# Tuning an antibody Fv against a C-terminal sorting domain

The target was a secretion system C-terminal sorting domain-containing protein from Ignavibacteriota. All structures and outcomes here were computed by a model, and none was measured at the bench.

Target sequence: MISVNSFALFQNYPNPFNPTTTIRFALPVESRVKINIYNSLGQLVETLADKDMKSGYHEISFNASRLASGVYFYKLNSGNFVETRKMLLMK

Starting Fv: VH: EVQLVESGGGVVQPGGSLRLSCVASGFTISNYIMNWVRQAPGKGLEWVAFVIVRINKKYYAESVRGRFTISRDDSKNTVFLQMDSLRPEDTAIYYCAKDGWDLYSGYVIEAFDHWGQGTLVTVSS VL: QSALTQPASVSGSPGQSITISCTGTSSDVGFHVGVSWYRQHPGEAPKAIIFDGNKRPSGISNRFSGSKFGNTASLTISGLQAEDEADYYCAADGALSYALFGGGTKVTVL

Computed backbone of the complex, before any changes:
């Protein structure tokens, strides 16, 4: 793995998606990672990760087959790094 | 060259109906989320409704739910707001606004990056 | 409905810097990377001046800058000029709506 210099949360791909998308992020050091999915009303609909992860680039698949089409948010918390991005489910 | 032109405002009695139109040029509405935002005289901005045009998914502010219907006509590049059961508190300038999120390319701007000039709706008893 | 909290008015002299606060919660301002800011001159439609917390649309002076700490975003106008006299609104996605606006701040140039 090529070393990573900073935290990053990337835009999901594909976006729009149906019903599966990939969320990618980068950790410069071994870190506790929490990734939550929220709907457009701000309600938590899924926690994709809540665990320690090694440094490097990571991918997590999100399957939204049970969810309605619409705007969703994914939020990464890792120490002081907090970032949120939006994605569009288009069934 | 992006433009949004609202029309259809006017004076109506309480309980009446109006239909607003927003004609877009310089972009294709089906690639975006289109919004209505209103401003009562001397007051601030209040979001009213949006439609995710490509999937026809609609959302409404609680204050208008059940009375207003947002819609679109892709062939005319036009968004509509059907307003029924109008009340005096619905009196406002109604703006059409484009979200900056380009759903075709996936490029995201978190803002209303283009606004029309607005159309005045007056509901007077 | 809870609007985002902005001061009702802020004033400054030409050439000074002023800051407008926009306070929300962890569900809106604190949830997003940043808020958007809109300037509205009397009789005109709002115009986006800051998006994604700190970015400016083409044609907006670099005298306008945005920042955020916790649940509070700030718009700073440096080198205050007469044309900056206007109403300013912040906006963020809210728990109950796609966009949650602040109540607006009237900027007066003395």
């Amino acid at each position: 793995m090529i070393s990573v210099n900073s935290f990053a949360l990337f835009q999901n791909y594909p976006n729009p998606f149906n019903p599966t998308t990939t969320i990618r992020f980068a950790l410069p050091v071994e870190s506790r990672v929490k990734i939550n999915i929220y709907n457009s009303l701000g309600q938590l609909v899924e926690t994709l990760a809540d665990k320690d992860m090694k440094s490097g680039y990571h991918e997590i698949s999100f399957n939204a087959s049970r969810l309605a089409s619409g705007v969703y948010f994914y939020k990464l918390n890792s120490g002081n790094f907090v970032e949120t991005r939006k994605m569009l489910l288009m069934k | 060259e992006v433009q949004l032109v609202e029309s259809g405002g006017g004076v109506v009695q309480p309980g009446g109906s109006l239909r607003l139109s927003c004609v877009a040029s310089g972009f294709t509405i089906s690639n975006y989320i289109m919004n209505w935002v209103r401003q009562a005289p001397g007051k601030g901005l209040e979001w009213v409704a949006f439609v995710i045009v490509r999937i026809n998914k609609k959302y409404y502010a609680e204050s208008v739910r059940g009375r207003f219907t947002i819609s679109r006509d892709d062939s005319k590049n036009t968004v509509f707001l059907q307003m029924d059961s109008l009340r005096p508190e619905d009196t406002a300038i109604y703006y059409c606004a484009k979200d900056g999120w380009d759903l075709y390319s996936g490029y995201v701007i978190e803002a209303f990056d283009h606004w029309g000039q607005g159309t005045l709706v007056t509901v007077s008893s | 409905q809870s609007a985002l909290t902005q001061p009702a008015s802020v004033s400054g002299s030409p050439g000074q810097s002023i800051t407008i606060s926009c306070t929300g919660t962890s569900s809106d301002v604190g949830f997003h990377v940043g808020v958007s800011w809109y300037r509205q001159h009397p009789g005109e439609a709002p115009k986006a001046i800051i998006f994604d917390g700190n970015k400016r649309p083409s044609g907006i002076s670099n005298r306008f800058s945005g920042s955020k700490f916790g649940n509070t975003a700030s718009l700073t106008i440096s080198g205050l000029q007469a044309e900056d006299e206007a109403d300013y609104y912040c906006a963020a996605d809210g728990a109950l709506s796609y966009a949650l606006f602040g109540g607006g701040t009237k900027v007066t140039v003395l």

Numbering runs sequentially along each chain. Binder residues are marked VH or VL, and unmarked residues belong to the target.

The starting design lay across the target's strands. VH Ile52, VH Trp101 and VH Leu103 gathered around Leu88, while VH Arg54 and VH Ile55 met Met90. VL Phe31 rested against Tyr38, Phe73, Lys75 and Thr84, hydrogen bonding to Thr84 through the backbone, and VL Tyr98 hydrogen bonded to Lys86. Each design was made from, and compared with, the best so far, called the incumbent.

## 1. VH I33V / VL A95M

This pair left predicted binding about the same, so the start remained the incumbent. Shortening VH Ile33 removed a faint contact with Val71. VL Ala95 had grazed the Ser40–Gly42 loop, whereas methionine lay against Gly42 and formed a backbone hydrogen bond with Leu41, without net benefit.

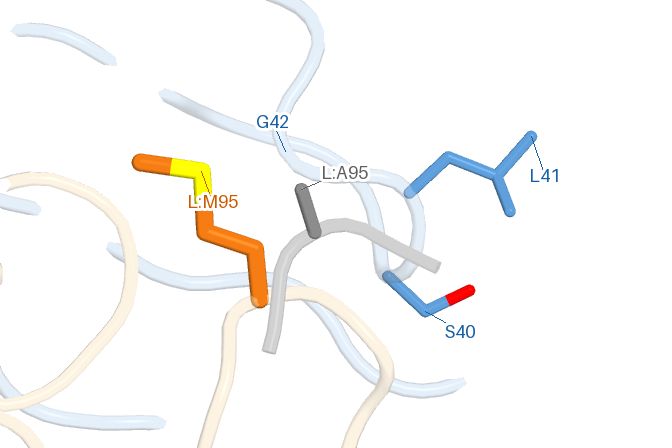
VL A95M beside target Ser40, Leu41 and Gly42, with the old side chain gray, the new one orange and target residues blue. Dashes in these pictures mark polar contacts in a single prediction; a bond that most other predictions lack is treated as absent in the text.

## 2. VL F31Q / VL A95M

The design was predicted to bind better and became the incumbent. VL Gln31 gave up the phenyl ring's contacts with Tyr38, Phe73 and Lys75, touching Val82 and bonding backbone to backbone with Thr84. VL Met95 now reached Tyr38 and Phe73, suggesting that removing the ring let the flexible, nonpolar methionine take over that aromatic patch. Elsewhere, VH Tyr59 gained a hydrogen bond to the Val71 backbone, and VH Trp101 left Val71, Lys86 and Met87.

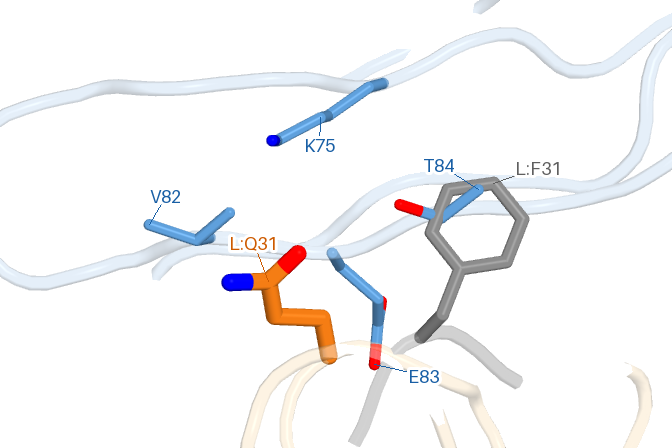
VL F31Q near target Lys75, Val82, Glu83 and Thr84, with the old binder overlaid on the new pose.

## 3. VH I52V / VL G30P

Predicted binding hardly changed, and the incumbent stayed. The smaller VH Val52 still reached Leu88. VL Pro30 met Thr84, which glycine had not, but neighboring VL Gln31 lost its hold on Val82 and Thr84. The gains and losses may have cancelled.

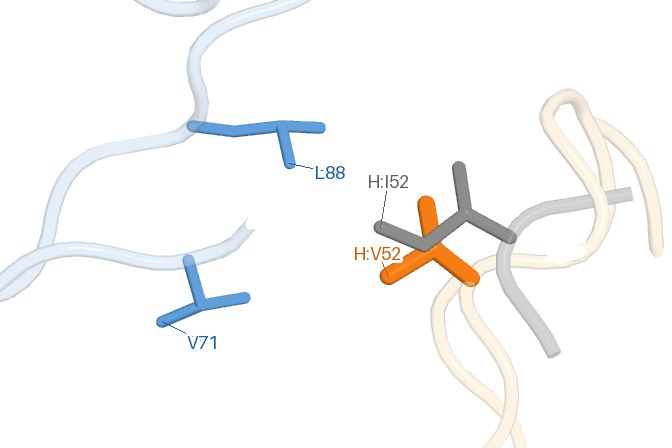
VH I52V beside target Val71 and Leu88.

## 4. VH I52L / VL V33L

This design was predicted to bind far worse and was dropped. VH Ile52 had rested on Leu88, and VL Val33 had brushed Glu83 and Arg85. The model could not place the variant reliably, so its contacts are unknown. Both mutations replaced a β-branched residue with leucine, whose different shape may have fitted poorly at either site.

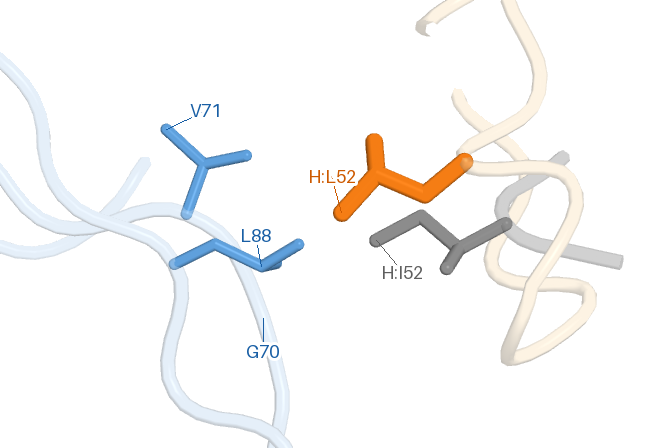
VH I52L near target Gly70, Val71 and Leu88.

## 5. VH I55M / VH W101P

Much worse binding was predicted, leaving the incumbent in place. VH Ile55 had touched Met90, and VH Trp101 had covered Asn15, Pro16 and Leu88. No dependable complex emerged. Proline removes a broad ring and constrains the backbone, possibly distorting CDR-H3, although the methionine could also have contributed.

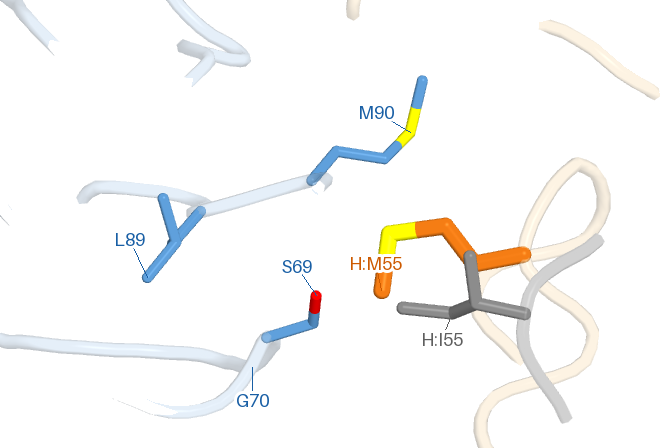
VH I55M near target Ser69, Gly70, Leu89 and Met90.

## 6. VH R54F / VL Y98N

These mutations were also predicted to bind far worse and were discarded. VH Arg54 had lain against Met90, while VL Tyr98 by now only skimmed Lys86. With the variant's placement uncertain, those modest contacts did not explain so large a loss.

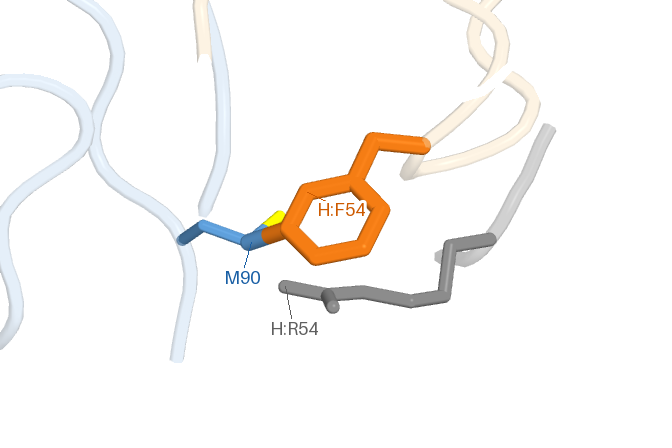
VH R54F beside target Met90.

## 7. VH W101H / VL P57L

Predicted binding improved, making this the new incumbent. VH His101 gave up tryptophan's contacts with Pro16 and Leu88 but stayed against Asn15 and hydrogen bonded to its backbone. A compact polar ring plausibly suits a loop with exposed backbone groups. VL position 57 was out of contact before and after, though an indirect effect remained possible. VH Val108 also reached Gln11, and VL Met95 added Gly42.

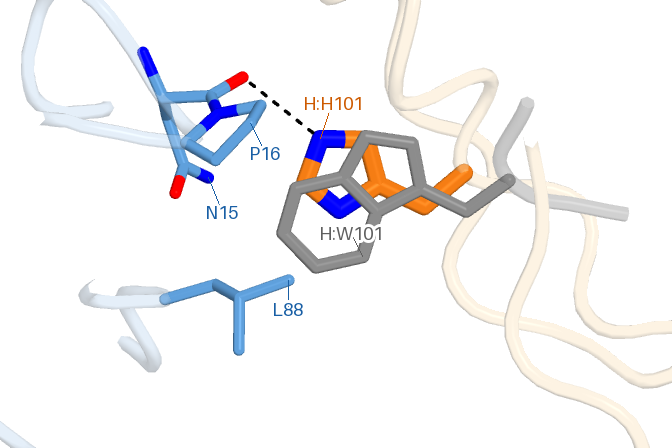
VH W101H beside target Asn15, Pro16 and Leu88.

## 8. VH I55R / VL Q31G

The model predicted far worse binding, and the incumbent stood. VH Ile55 had touched Met90. VL Gln31 had met Val82 and hydrogen bonded with Lys75 and the Thr84 backbone. The variant had no trustworthy placement. Glycine may have loosened CDR-L1, or arginine may have put charge at a nonpolar contact.

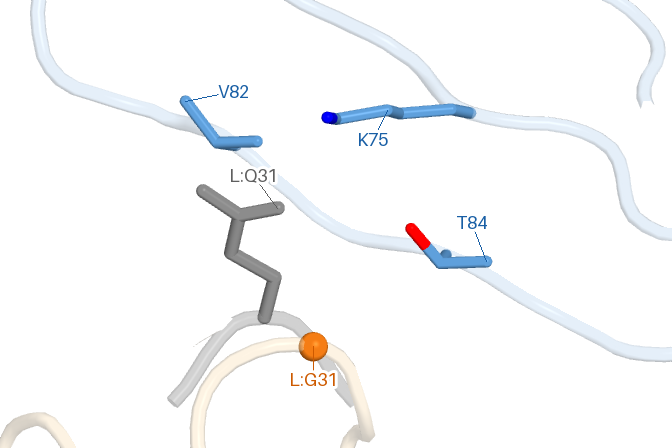
VL Q31G near target Lys75, Val82 and Thr84, with the variant overlaid on the earlier design's pose.

## 9. VH H101K / VL M95G

This pair was set aside, with binding predicted to be much worse. The mutations removed the VH His101 ring at Asn15 and the VL Met95 side chain spanning Tyr38, Gly42 and Phe73. No reliable arrangement was found, perhaps because glycine left the aromatic patch bare or lysine could not reproduce histidine's geometry.

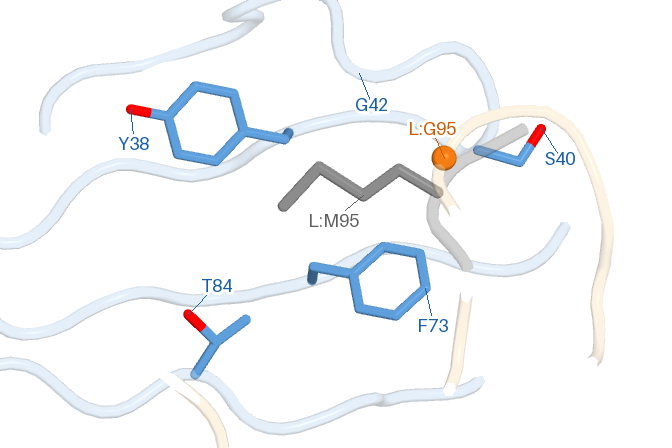
VL M95G near target Tyr38, Ser40, Gly42, Phe73 and Thr84.

## 10. VH L103W / VL V33L

Binding was again predicted to be far worse, so the incumbent was kept. VH Leu103 had nestled among Pro16, Leu88 and Met90, and VL Val33 against Glu83 and Arg85. The variant could not be positioned with confidence. Tryptophan may have been too bulky, but VL V33L was also in design 4, making it a recurring, unproven suspect.

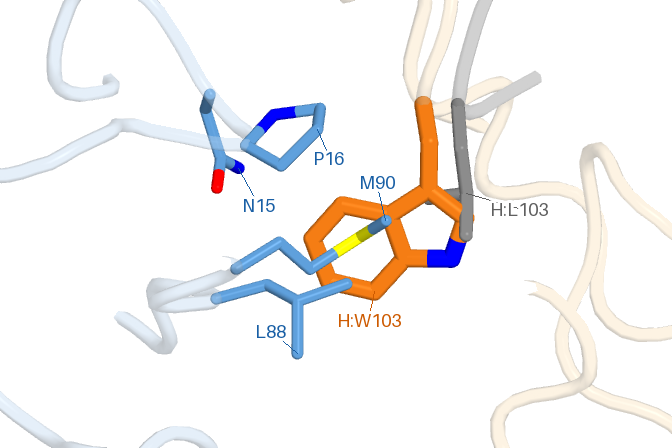
VH L103W near target Asn15, Pro16, Leu88 and Met90, with the variant overlaid on the earlier design's pose.

## 11. VH H101W / VL Q31F

Restoring these starting residues was predicted to bind far worse, and neither was kept. VH Trp101 spread over Asn15, Lys86, Met87 and Leu88 but lacked histidine's hydrogen bond. VL Phe31 returned to Phe73, losing glutamine's bond to Lys75, while VL Met95 lost Phe73. This fitted the idea that the phenyl ring competes with methionine, and showed that broader contact need not improve a prediction.

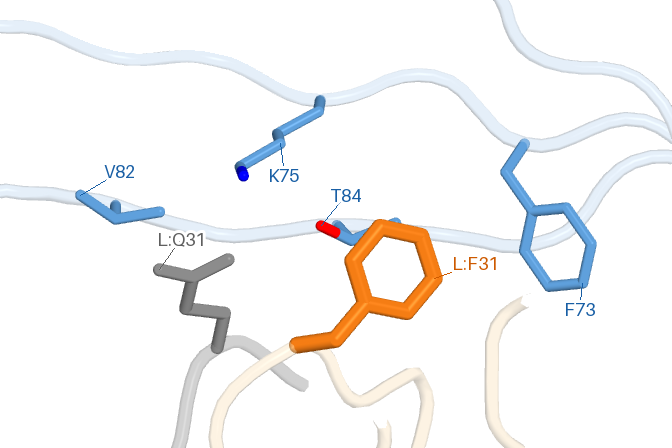
VL Q31F beside target Phe73, Lys75, Val82 and Thr84.

## 12. VH V108Q / VL G94V

With better predicted binding, this design replaced the incumbent. VH Gln108 kept valine's contact with Gln11 and added a hydrogen bond to Asn15, as a longer, amide-tipped side chain can. VL Val94, like glycine, only grazed Phe73. VH Glu110 also gained a salt bridge with Lys86, and VH Phe50 met Val71. The polar additions offered a plausible explanation, though neither mutation was tested alone.

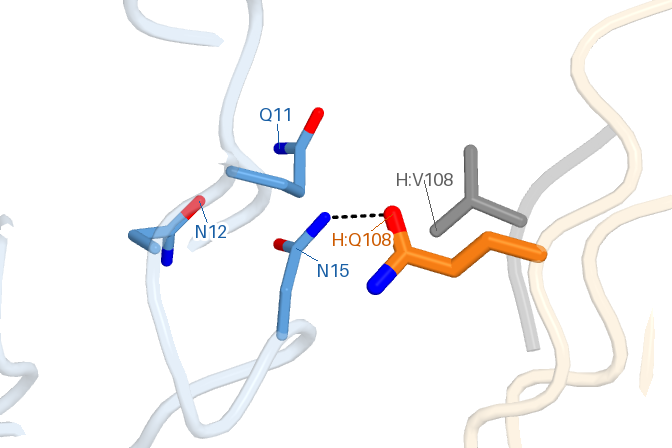
VH V108Q beside target Gln11, Asn12 and Asn15.

## 13. VL L96A / VL Y98L

The pair was predicted to bind better and was carried forward. VL Ala96 traded leucine's contact with Leu41 for a backbone hydrogen bond with Ser40. VL Tyr98 had drifted out of contact, whereas leucine settled against Ser40 and Phe73. Together, the smaller side chains may have let CDR-L3 sit closer.

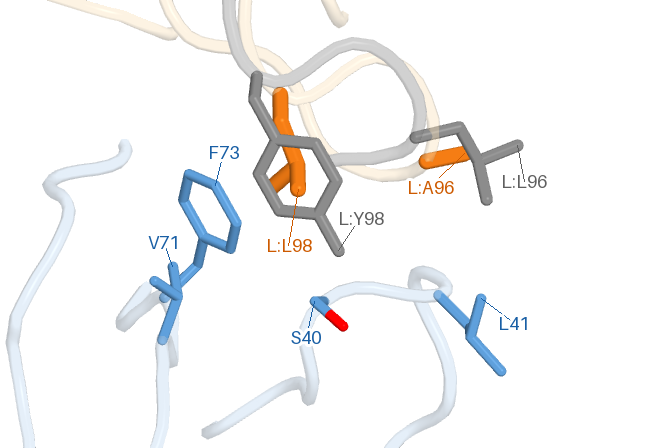
VL L96A and VL Y98L near target Ser40, Leu41, Val71 and Phe73.

## 14. VH S30R / VH R54K

The prediction was essentially unchanged, and the incumbent remained. VH position 30 stayed clear of the target. VH Lys54 lay against Met90 as arginine had, probably because both offer a long aliphatic stem.

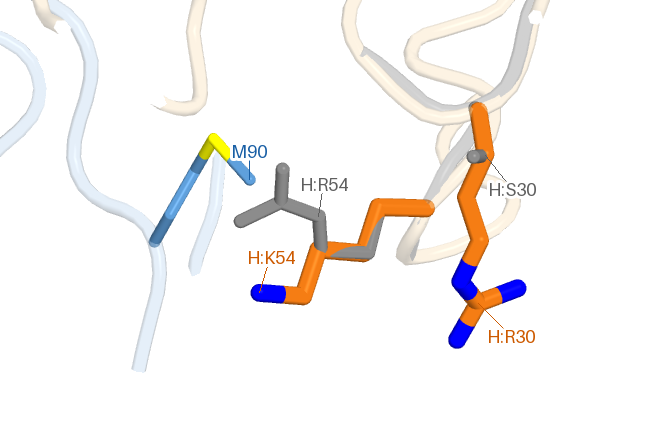
VH R54K and VH S30R, with target Met90.

## 15. VH R54K / VL D93W

Predicted binding was level with the incumbent, so neither mutation was adopted. VH Lys54 again preserved the Met90 contact. VL Trp93 still touched Lys86 but lost aspartate's salt bridge, while VL Val33 gained Phe73 and Thr84. The bridge was apparently dispensable here, perhaps offset by the new contacts.

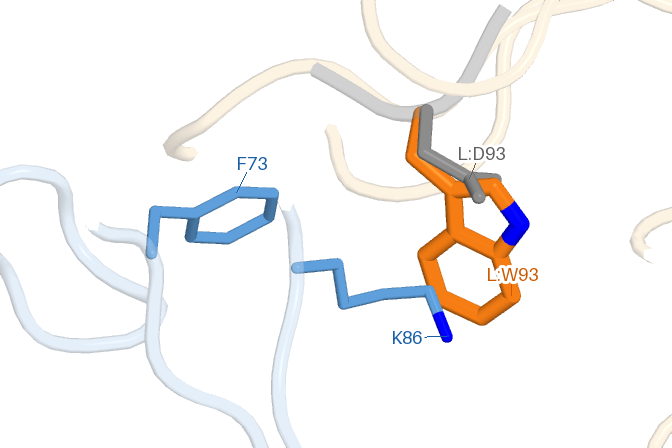
VL D93W near target Phe73 and Lys86.

## 16. VH S30R / VL G34D

These mutations made no clear difference to predicted binding and were not kept. VH Arg30, like serine, stayed away from the target. VL Asp34 formed a salt bridge with Arg85 where glycine had made no contact, but VH Gln108 lost its bond to Asn15, possibly cancelling the gain.

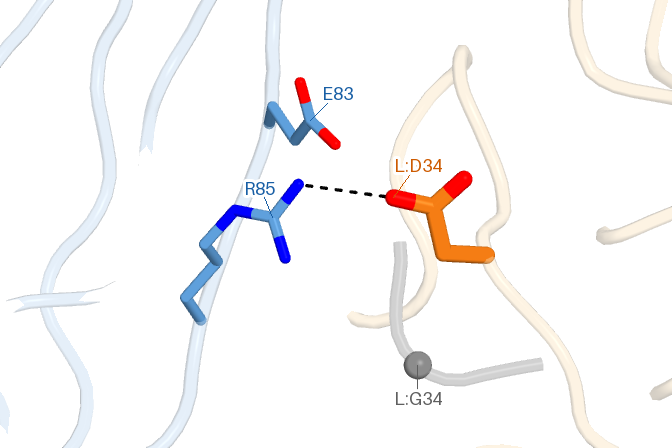
VL G34D near target Glu83 and Arg85, with the old binder overlaid on the new pose.

## The final design

Design 13 was the overall best, predicted to bind far better than the start, with a confidently modelled interface. It carried VH W101H/V108Q and VL F31Q/P57L/G94V/A95M/L96A/Y98L.

Final Fv: VH: EVQLVESGGGVVQPGGSLRLSCVASGFTISNYIMNWVRQAPGKGLEWVAFVIVRINKKYYAESVRGRFTISRDDSKNTVFLQMDSLRPEDTAIYYCAKDGHDLYSGYQIEAFDHWGQGTLVTVSS VL: QSALTQPASVSGSPGQSITISCTGTSSDVGQHVGVSWYRQHPGEAPKAIIFDGNKRLSGISNRFSGSKFGNTASLTISGLQAEDEADYYCAADVMASLALFGGGTKVTVL

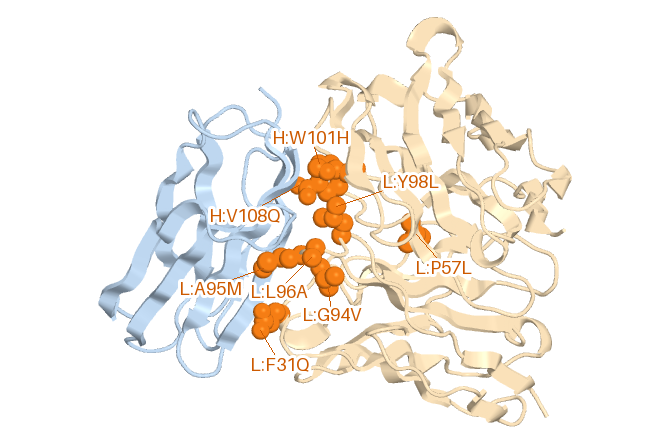
The final complex, with the target pale blue, the binder pale orange and side chains that differ from the start as orange spheres.

## What this target wants

The predictions favored nonpolar side chains over two patches. VH Ile52, VH Ile55 and VH Leu103, with the stem of VH Arg54, covered the surface around Leu88 and Met90. VL Met95 and VL Leu98 covered the Tyr38–Phe73 patch. Valine at VH 52 and lysine at VH 54 were tolerated.

Around these patches, the predictions favored well-placed polar partners: VH His101 and VH Gln108 for Asn15, VH Tyr59 for the Val71 backbone, and VH Glu110 for Lys86. VL Gln31 and the small VL Ala96 accompanied backbone pairing with Thr84 and Ser40. Salt bridges from VL positions 34 and 93 showed no clear net value.

The predictions argued against restoring the large rings at VH 101 and VL 31 together. Other mutations to treat warily were leucine at VL 33 or VH 52, replacement of VH Ile55, proline or lysine at VH 101, tryptophan at VH 103, glycine at VL 31 or 95, and VH R54F with VL Y98N. Because every design changed two residues, these warnings apply most firmly to the pairs tested.